Researcher: The target is the flagellar protein FliT from Dechloromonas agitata: MTPLALAREAACLSEEMVKLAHAQAWETLAETERRRAAVLARLSLDGLSDSATPEFVDLLKQIQRCDSDVRSHVEPWMASVKTLLAGLQSSTKPK

The starting nanobody, numbered sequentially along its chain, is: QVQLQESGGGLVQAGGSLRLSCAASGSIFILHDMGWYRQAPGKEREFVAAIRSDGSTKYADSVKGRFTISRDNAKNTVYLQMNSLKPEDTAVYYCAVPGFLGLDARYWGQGTQVTVSS

The predicted pose of the binder on its target:
């Protein structure tokens, strides 16, 4: 796949992650994020044409905006999980 | 394929300083969070510090105020400045790319030894 095609796929998955975070679908969010991680692992500048570069950069910015949105929803949930785990760990070893 | 190469470890006297570096390749660096973890002999690997793609940072309580994580996106490199080192900081330090949700680590470096003598 071209760099542009990979970036489009990653951005599509990032928009899906936003929807899942808003819906509090935490398990499906984690699954979708793993699929995106696999796409991101293949993403590079190799073979990126000059004509594709403006769209490629815009797609990276879109991914970053999606990440910020997802984190704003995930962080309150993760804080609640950490509070529960801290209570359970009062009688056990760390991590 | 993401590859991580740590450097800058060594032997240092208690109270001294070291700077660790981690060069990343094989991926678009600016999209990734980066982290440092450590493992002392006979202990489990533990979180030390992380820096997000947006530059925000998080530290383990045991290193706050002494360690500083930073990144240079132009060099695809993350740093760990370690000041006021203590013997309990002795460990193998690993650079890592954590998963976006922070539930796991996706890529690890080979580690660099830091030894703090009393």
């Amino acid at each position: 796949m071209t760099p542009l095609a990979l970036a489009r796929e990653a951005a599509c998955l990032s928009e899906e992650m936003v929807k899942l975070a808003h819906a509090q679908a935490w398990e499906t969010l984690a699954e979708t994020e793993r699929r995106r991680a696999a796409v991101l692992a293949r993403l590079s500048l190799d073979g990126l044409s000059d004509s594709a570069t403006p769209e490629f950069v815009d797609l990276l910015k879109q991914i970053q905006r999606c990440d910020s949105d997802v984190r704003s929803h995930v962080e309150p949930w993760m804080a609640s999980v950490k509070t529960l785990l801290a209570g359970l760990q009062s009688s056990t070893k760390p991590k | 394929q993401v590859q991580l190469q740590e450097s800058g470890g060594g032997l240092v006297q208690a109270g001294g300083s070291l700077r660790l570096s981690c060069a990343a390749s094989g991926s678009i660096f600016i999209l990734h969070d980066m982290g440092w973890y450590r493992q002392a002999p006979g202990k489990e690997r533990e979180f030390v510090a992380a820096i997000r793609s947006d530059g925000s940072t998080k530290y383990a309580d045991s290193v706050k105020g002494r360690f500083t994580i930073s990144r240079d996106n132009a060099k695809n490199t993350v740093y760990l400045q370690m000041n006021s080192l203590k013997p309990e900081d002795t460990a193998v330090y690993y650079c890592a790319v954590p998963g976006f949700l922070g539930l796991d680590a996706r890529y690890w470096g080979q580690g660099t030894q830091v030894t703090v003598s009393s």

Modeller: All structures and binding outcomes here are computed, not measured.

Researcher: Is the binder predicted to be worse after His32Gln/Gly99Ser/Leu103Gly than the starting design, our reference?

Modeller: Yes, it is predicted to bind far worse, so the reference stays. None of these residues, His32 in CDR1 and the others in CDR3, has a steady target contact beforehand. The new Ser99 only grazes the target's Glu33, while the binder's Leu101 leaves Glu33 and picks up the target's Trp26. Altered CDR3 flexibility might be responsible, but no single edit can be blamed.

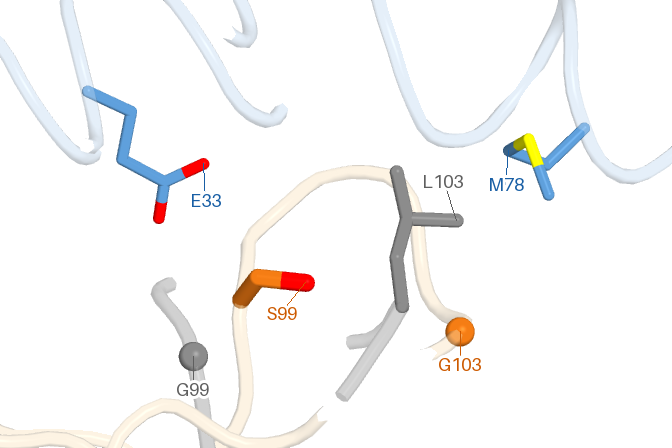
Leu103Gly and Gly99Ser with target Glu33 and Met78, showing old side chains in gray, new ones in orange and target residues in blue. Throughout, dashed lines are the polar contacts of just the one model drawn; the text goes by what most predictions agree on, which may be fewer bonds.

Researcher: Does Phe100Arg weaken or strengthen the modelled association with the target?

Modeller: It weakens it greatly in the model, and is dropped. Phe100 in CDR3 lies against the target's Met17, Glu33, Asp67, Val70 and Arg71. With arginine, no reliable binding arrangement emerges. Despite the nearby acids, the site probably prefers a broad hydrophobic ring to a flexible, charged chain.

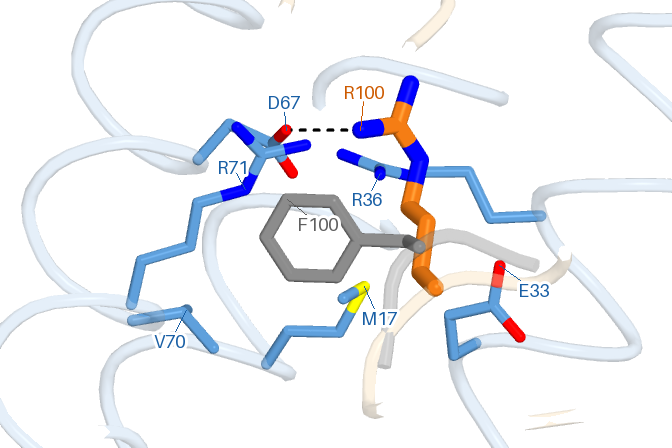
Phe100Arg with target Met17, Glu33, Arg36, Asp67, Val70 and Arg71.

Researcher: Consider Phe29Leu/Ser56Gly/Gly102Thr. Does it raise, lower or preserve predicted binding?

Modeller: It raises predicted binding, and this design becomes the reference. These positions, in CDR1, CDR2 and CDR3 respectively, make no steady target contact before or after. Elsewhere, the binder's Val2 forms a backbone hydrogen bond with the target's Ala41, and its Ser27 meets Ala41 and bonds to the target's Leu43 backbone. The binder's Ile28 and Leu101 give up some packing. The benefit may come from how the loops settle, though the edits' shares cannot be separated.

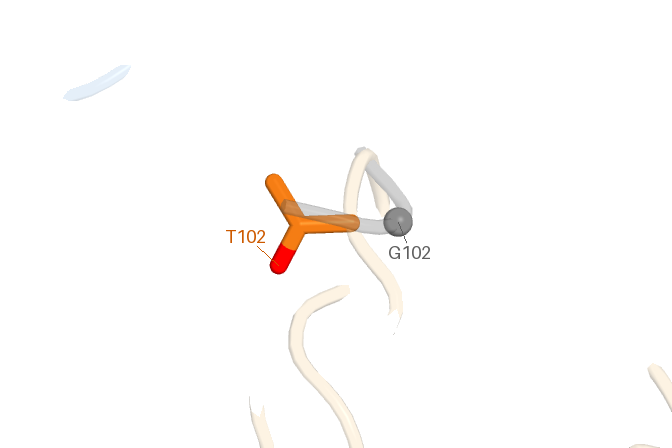
Gly102Thr, with no target residue near enough to draw.

Researcher: Would Gly99Ser alone make the binder better?

Modeller: Probably not; the prediction looks far worse, and we keep glycine. Gly99 just brushes the target's Glu33, and with serine the model cannot place the binder with confidence. Losing so slight a contact would hardly explain that. In this version of CDR3, the backbone may need glycine's freedom.

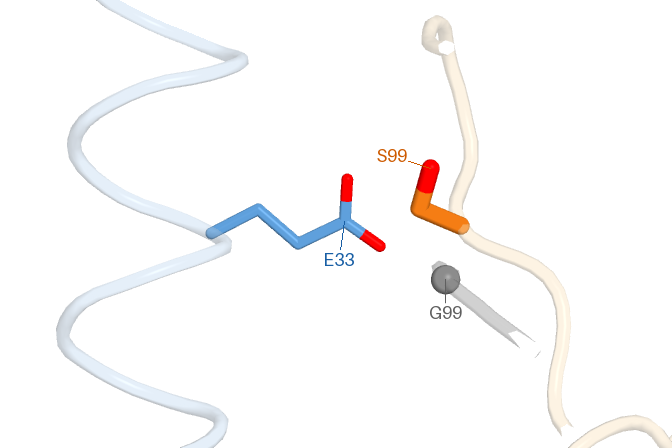
Gly99Ser with target Glu33.

Researcher: Is His32Gln/Gly99Ser/Ala105Pro likely to hurt the interaction?

Modeller: No, it is predicted to help, and all three edits enter the reference. His32, which by now rests on the target's Leu40 and hydrogen-bonds to its backbone, gives way to a glutamine that only skims Leu40 and Ala41. Ser99 brushes the target's Glu33, and position 105 in CDR3 still has no steady contact. Meanwhile, the binder's Ile28 regains packing with the target's Leu43, and its Leu101 with the target's Ala30 and Glu33. Proline might brace CDR3 in a shape that accommodates serine, but it is not tested alone. Evidently the effect of Ser99 depends on its company.

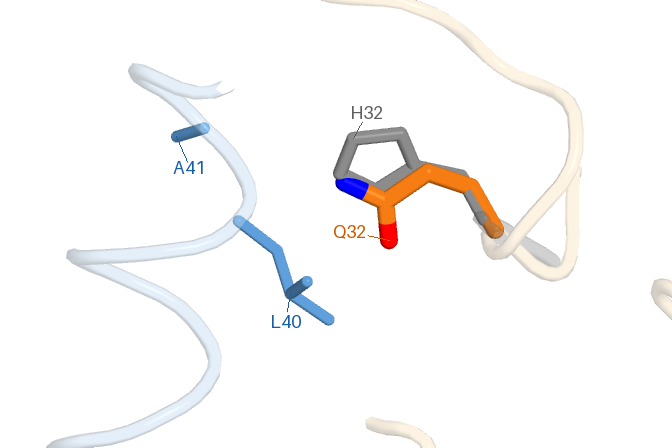
His32Gln with target Leu40 and Ala41.

Researcher: Is the binder expected to be worse than the reference after Ser99Leu/Leu101Ala/Tyr107Leu?

Modeller: Yes, far worse by prediction, so these CDR3 edits are discarded. In the reference, Leu101 covers the target's Leu29, Ala30, Glu33 and Val74, and Tyr107 leans on the target's Ala41. The variant has no dependable docked structure. Shrinking Leu101, removing the ring at 107 and adding bulk at 99 are all plausible causes.

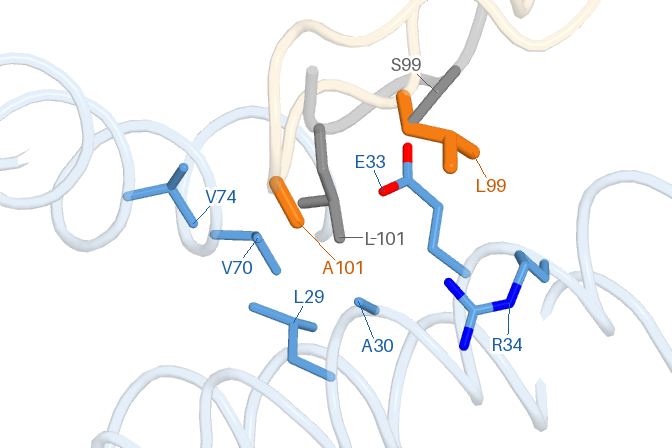
Leu101Ala and Ser99Leu with target Leu29, Ala30, Glu33, Arg34, Val70 and Val74.

Researcher: Does Ser27Gly/Ile28Asp/Arg52Asn weaken or strengthen the predicted association?

Modeller: It sharply weakens the predicted association, and the reference stands. In CDR1, glycine lacks the hydroxyl of Ser27, and the bonds to the target's Leu40 and Leu43 backbones disappear. Asp28 keeps the backbone bond to Leu43 and adds a bond to the target's Leu45, but puts a charge where isoleucine nestled against those two leucines. In CDR2, Asn52 hydrogen-bonds to the target's Arg71 but loses the salt bridge to its Glu75. The binder's Val2 also lets go of the target's Ala41. The new polar contacts apparently cannot repay these losses.

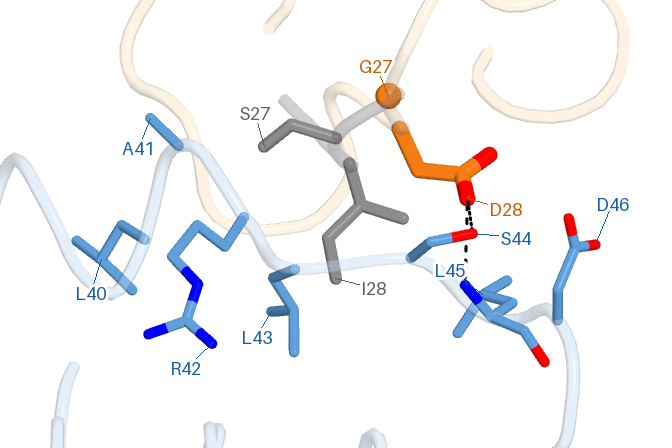
Ile28Asp and Ser27Gly with the target stretch from Leu40 to Asp46.

Researcher: Consider Met34Val. Does it raise, lower or preserve modelled binding?

Modeller: It lowers modelled binding, so methionine stays. Neither residue at this CDR1 position touches the target steadily. However, the binder's Ser27 trades its bonds to the target's Leu40 and Leu43 backbones for one to Ala41. Methionine may support CDR1 from within in a way that the shorter, branched valine cannot.

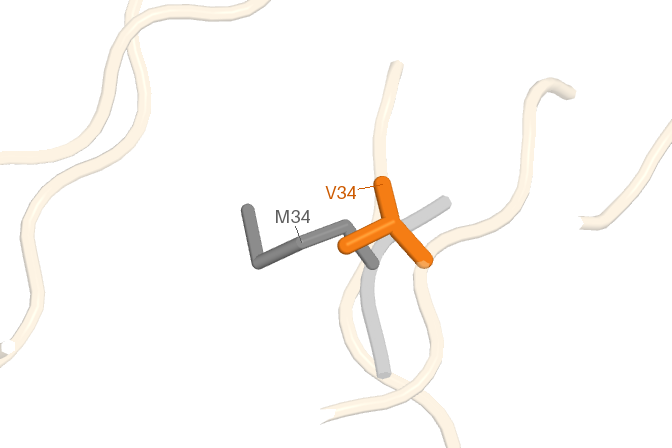
Met34Val, with no target residue within drawing range.

Researcher: Would Ile28Val/Ile30Val/Ser99Asp make the binder better?

Modeller: Probably not; it looks far worse in the model and is set aside. The CDR1 valines largely keep the isoleucines' contacts, Val28 with the target's Leu43 and Leu45, and Val30 faintly with its Leu60 and Gln64. Asp99, though, brings a negative charge close to the target's Glu33. Repulsion is a reasonable suspect, but the binder's Val2 also loses the target's Ala41, and Ser27 loses its bond to the target's Leu40.

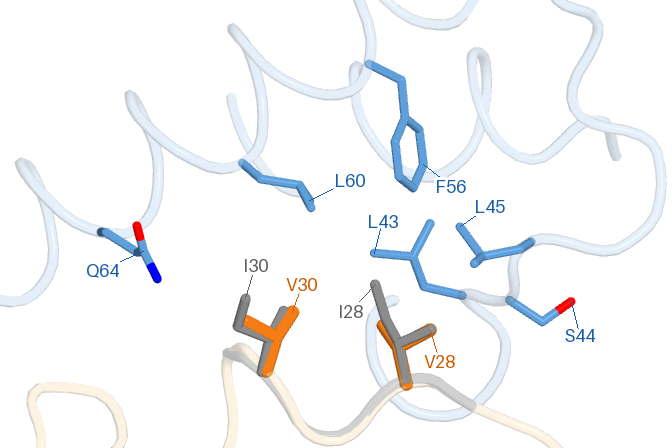
Ile28Val and Ile30Val with target Leu43, Ser44, Leu45, Phe56, Leu60 and Gln64.

Researcher: Is Pro98Leu likely to hurt the interaction?

Modeller: No, the prediction is that it helps, and it joins the reference. Neither proline nor leucine at this CDR3 position contacts the target steadily. The binder's Asp54 in CDR2 gains a salt bridge to the target's Arg71, while its Leu31 leaves the target's Leu60. Releasing proline's backbone constraint may let the binder seat differently, though the contacts do not show how.

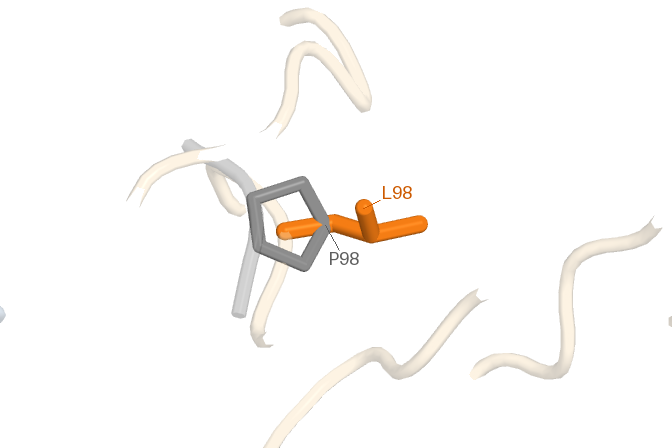
Pro98Leu, with no target residue close enough to show.

Researcher: Is predicted binding worse after Ile30Ala/Arg106Glu/Tyr107Trp than in the reference?

Modeller: Yes, predicted binding is worse, so none is kept. Arg106 in CDR3 forms a salt bridge with the target's Glu33 and lies along its Ala37. Glutamate replaces that attraction with a like charge, the most obvious liability. Trp107 still rests on the target's Ala41, and Ala30 loses a faint touch on the target's Leu60. The binder's Ser27 and Ile28 also lose contacts with the target's loop, so charge may not be the whole story.

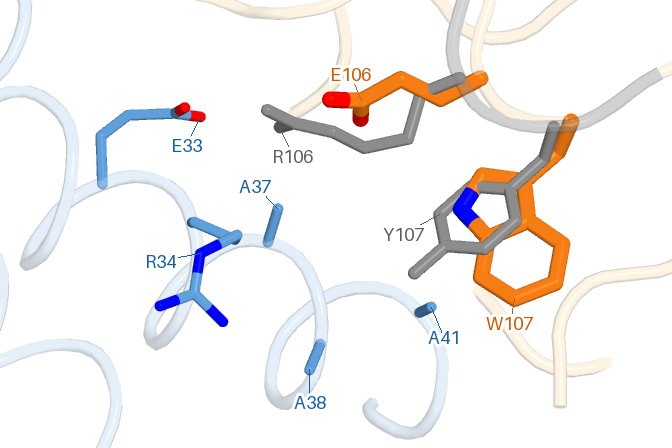
Arg106Glu and Tyr107Trp with target Glu33, Arg34, Ala37, Ala38 and Ala41.

Researcher: Does Ile28Val/Arg52Trp/Leu101Ile weaken or strengthen the computed association?

Modeller: It weakens it in the calculation, and the reference holds. Ile28 now reaches the target's Phe56 and Leu60, which the shorter valine misses. Trp52 lies against the target's Arg71 but cannot form a salt bridge with Glu75, and the binder's Ser53 and Asp54 lose their bonds to Arg71. Ile101 exchanges the target's Ala30 for Val74. Both the shorter reach and the disrupted CDR2 network could contribute.

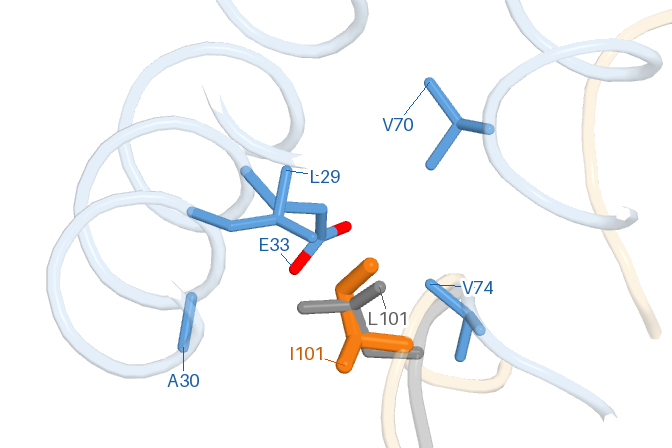
Leu101Ile with target Leu29, Ala30, Glu33, Val70 and Val74.

Researcher: Consider Arg52Gly/Phe100Leu/Arg106Pro. Does it raise, lower or preserve expected binding?

Modeller: It lowers expected binding greatly, and is not carried forward. The binder shifts on the target, and the salt bridges from Arg52 to the target's Glu75 and from Arg106 to its Glu33 vanish. Leu100 stays against the target's Arg71 and bonds to Glu33 through its backbone, but loses the ring's contacts with Met17, Asp67 and Val70. Several likely anchors go at once, so their costs cannot be told apart.

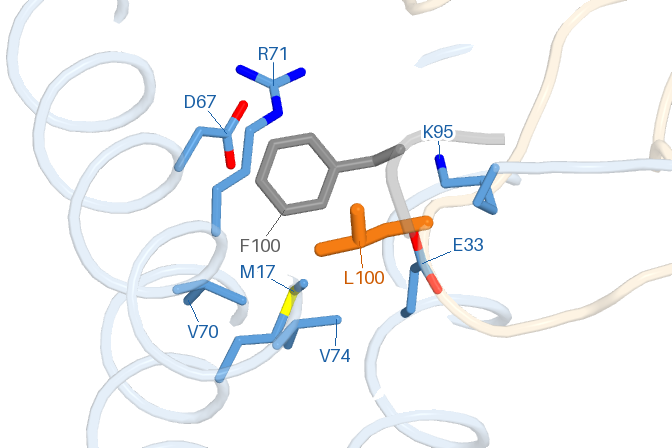
Phe100Leu with target Met17, Glu33, Asp67, Val70, Arg71 and Val74.

Researcher: Would Leu31Ile/Phe100Tyr/Tyr107Asp make the binder better?

Modeller: Probably not; it is predicted to be far worse, and the reference is unchanged. Tyr100 keeps phenylalanine's contacts and adds a hydrogen bond to the target's Asp67 backbone. In CDR1, Ile31 keeps the target's Ile63 but swaps Gln64 for Leu40 and Leu60. Asp107 loses the target's Ala41, as does the binder's Val2, and Ser53 loses its bond to the target's Arg71. Removing the ring at 107 is a plausible cause, although burying a hydroxyl at 100 could also carry a cost.

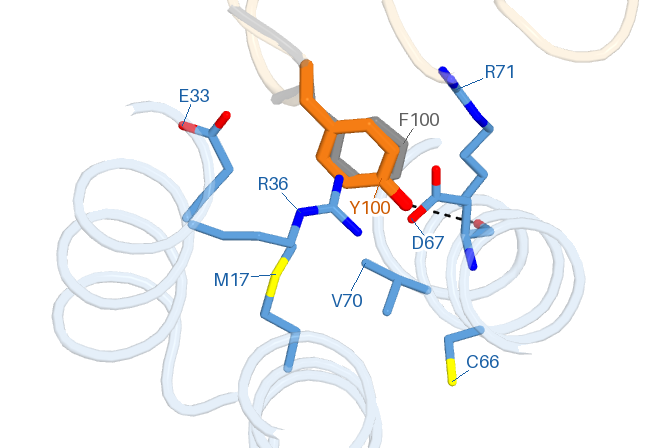
Phe100Tyr with target Met17, Glu33, Arg36, Asp67, Val70 and Arg71.

Researcher: Is Tyr107Phe likely to hurt the interaction?

Modeller: No, the predicted interaction stays about the same, and tyrosine remains. Both rings rest on the target's Ala41, which suggests that the hydroxyl adds little.

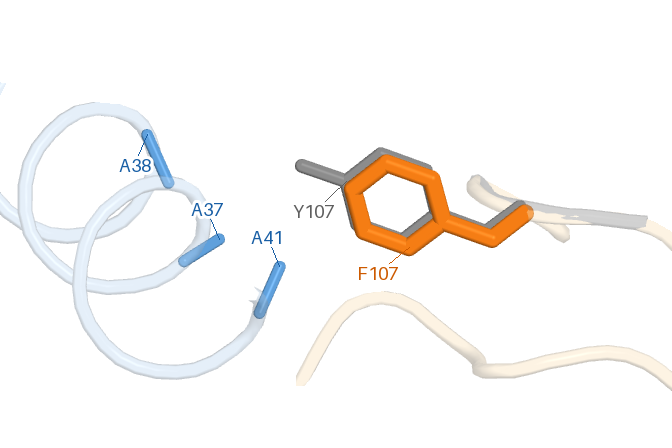
Tyr107Phe with target Ala37, Ala38 and Ala41.

Researcher: Is the binder predicted to be worse than the reference after Asp54Gly/Arg106Asn/Tyr107Leu?

Modeller: Yes, it is predicted to bind far worse, so the edits are dropped. Gly54 loses the salt bridge to the target's Arg71, Asn106 the bridge to its Glu33, and Leu107 the contact with its Ala41. The binder's Val2 again leaves Ala41, as it does with Asp107, hinting that a ring at 107 helps hold the binder's N-terminus in place.

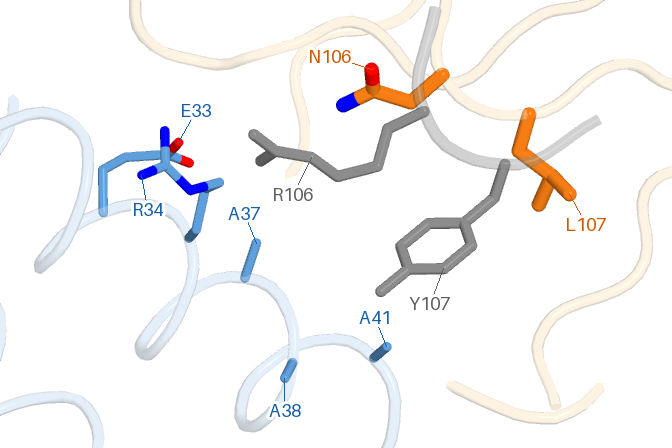
Arg106Asn and Tyr107Leu with target Glu33, Arg34, Ala37, Ala38 and Ala41.

Researcher: Which design comes out best overall?

Modeller: The reference from the Pro98Leu step, carrying Phe29Leu/His32Gln/Ser56Gly/Pro98Leu/Gly99Ser/Gly102Thr/Ala105Pro. It is predicted to bind far better than the start, with a confidently modelled interface.

Its sequence is: QVQLQESGGGLVQAGGSLRLSCAASGSILILQDMGWYRQAPGKEREFVAAIRSDGGTKYADSVKGRFTISRDNAKNTVYLQMNSLKPEDTAVYYCAVLSFLTLDPRYWGQGTQVTVSS

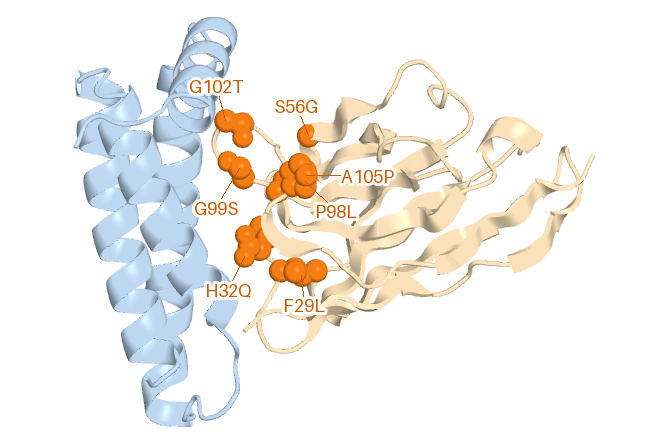
The final complex, with the target in pale blue, the binder in pale orange and side chains that differ from the start as orange spheres.

Researcher: What does this target want from a binder?

Modeller: The predictions favor a hydrophobic CDR3 tip, with Phe100 against the target's Met17, Val70 and Arg71, and Leu101 against its Leu29 and Ala30. Around that, they favor complementary charges: the binder's Arg106 for the target's Glu33, Arg52 for its Glu75, and Asp33 and Asp54 for its Arg71, supported by the binder's Ser53.

At the target's Leu40 to Leu45 stretch, they favor backbone hydrogen bonds from the binder's Val2, Ser27 and Ile28, a hydrophobic side chain at 28 long enough to reach the target's Phe56, and an aromatic ring at 107 over the target's Ala41. The binder's Leu31 adds packing against the target's Ile63 and Gln64.

They disfavor arginine at binder position 100 and valine at 34 and, on the less certain evidence of combined edits, acids at 28, 99, 106 or 107 and removal of the salt bridges. The predicted gains come from positions with little direct contact in the final design, so the predictions favor keeping the anchors and tuning the loops around them, judging each edit in its context.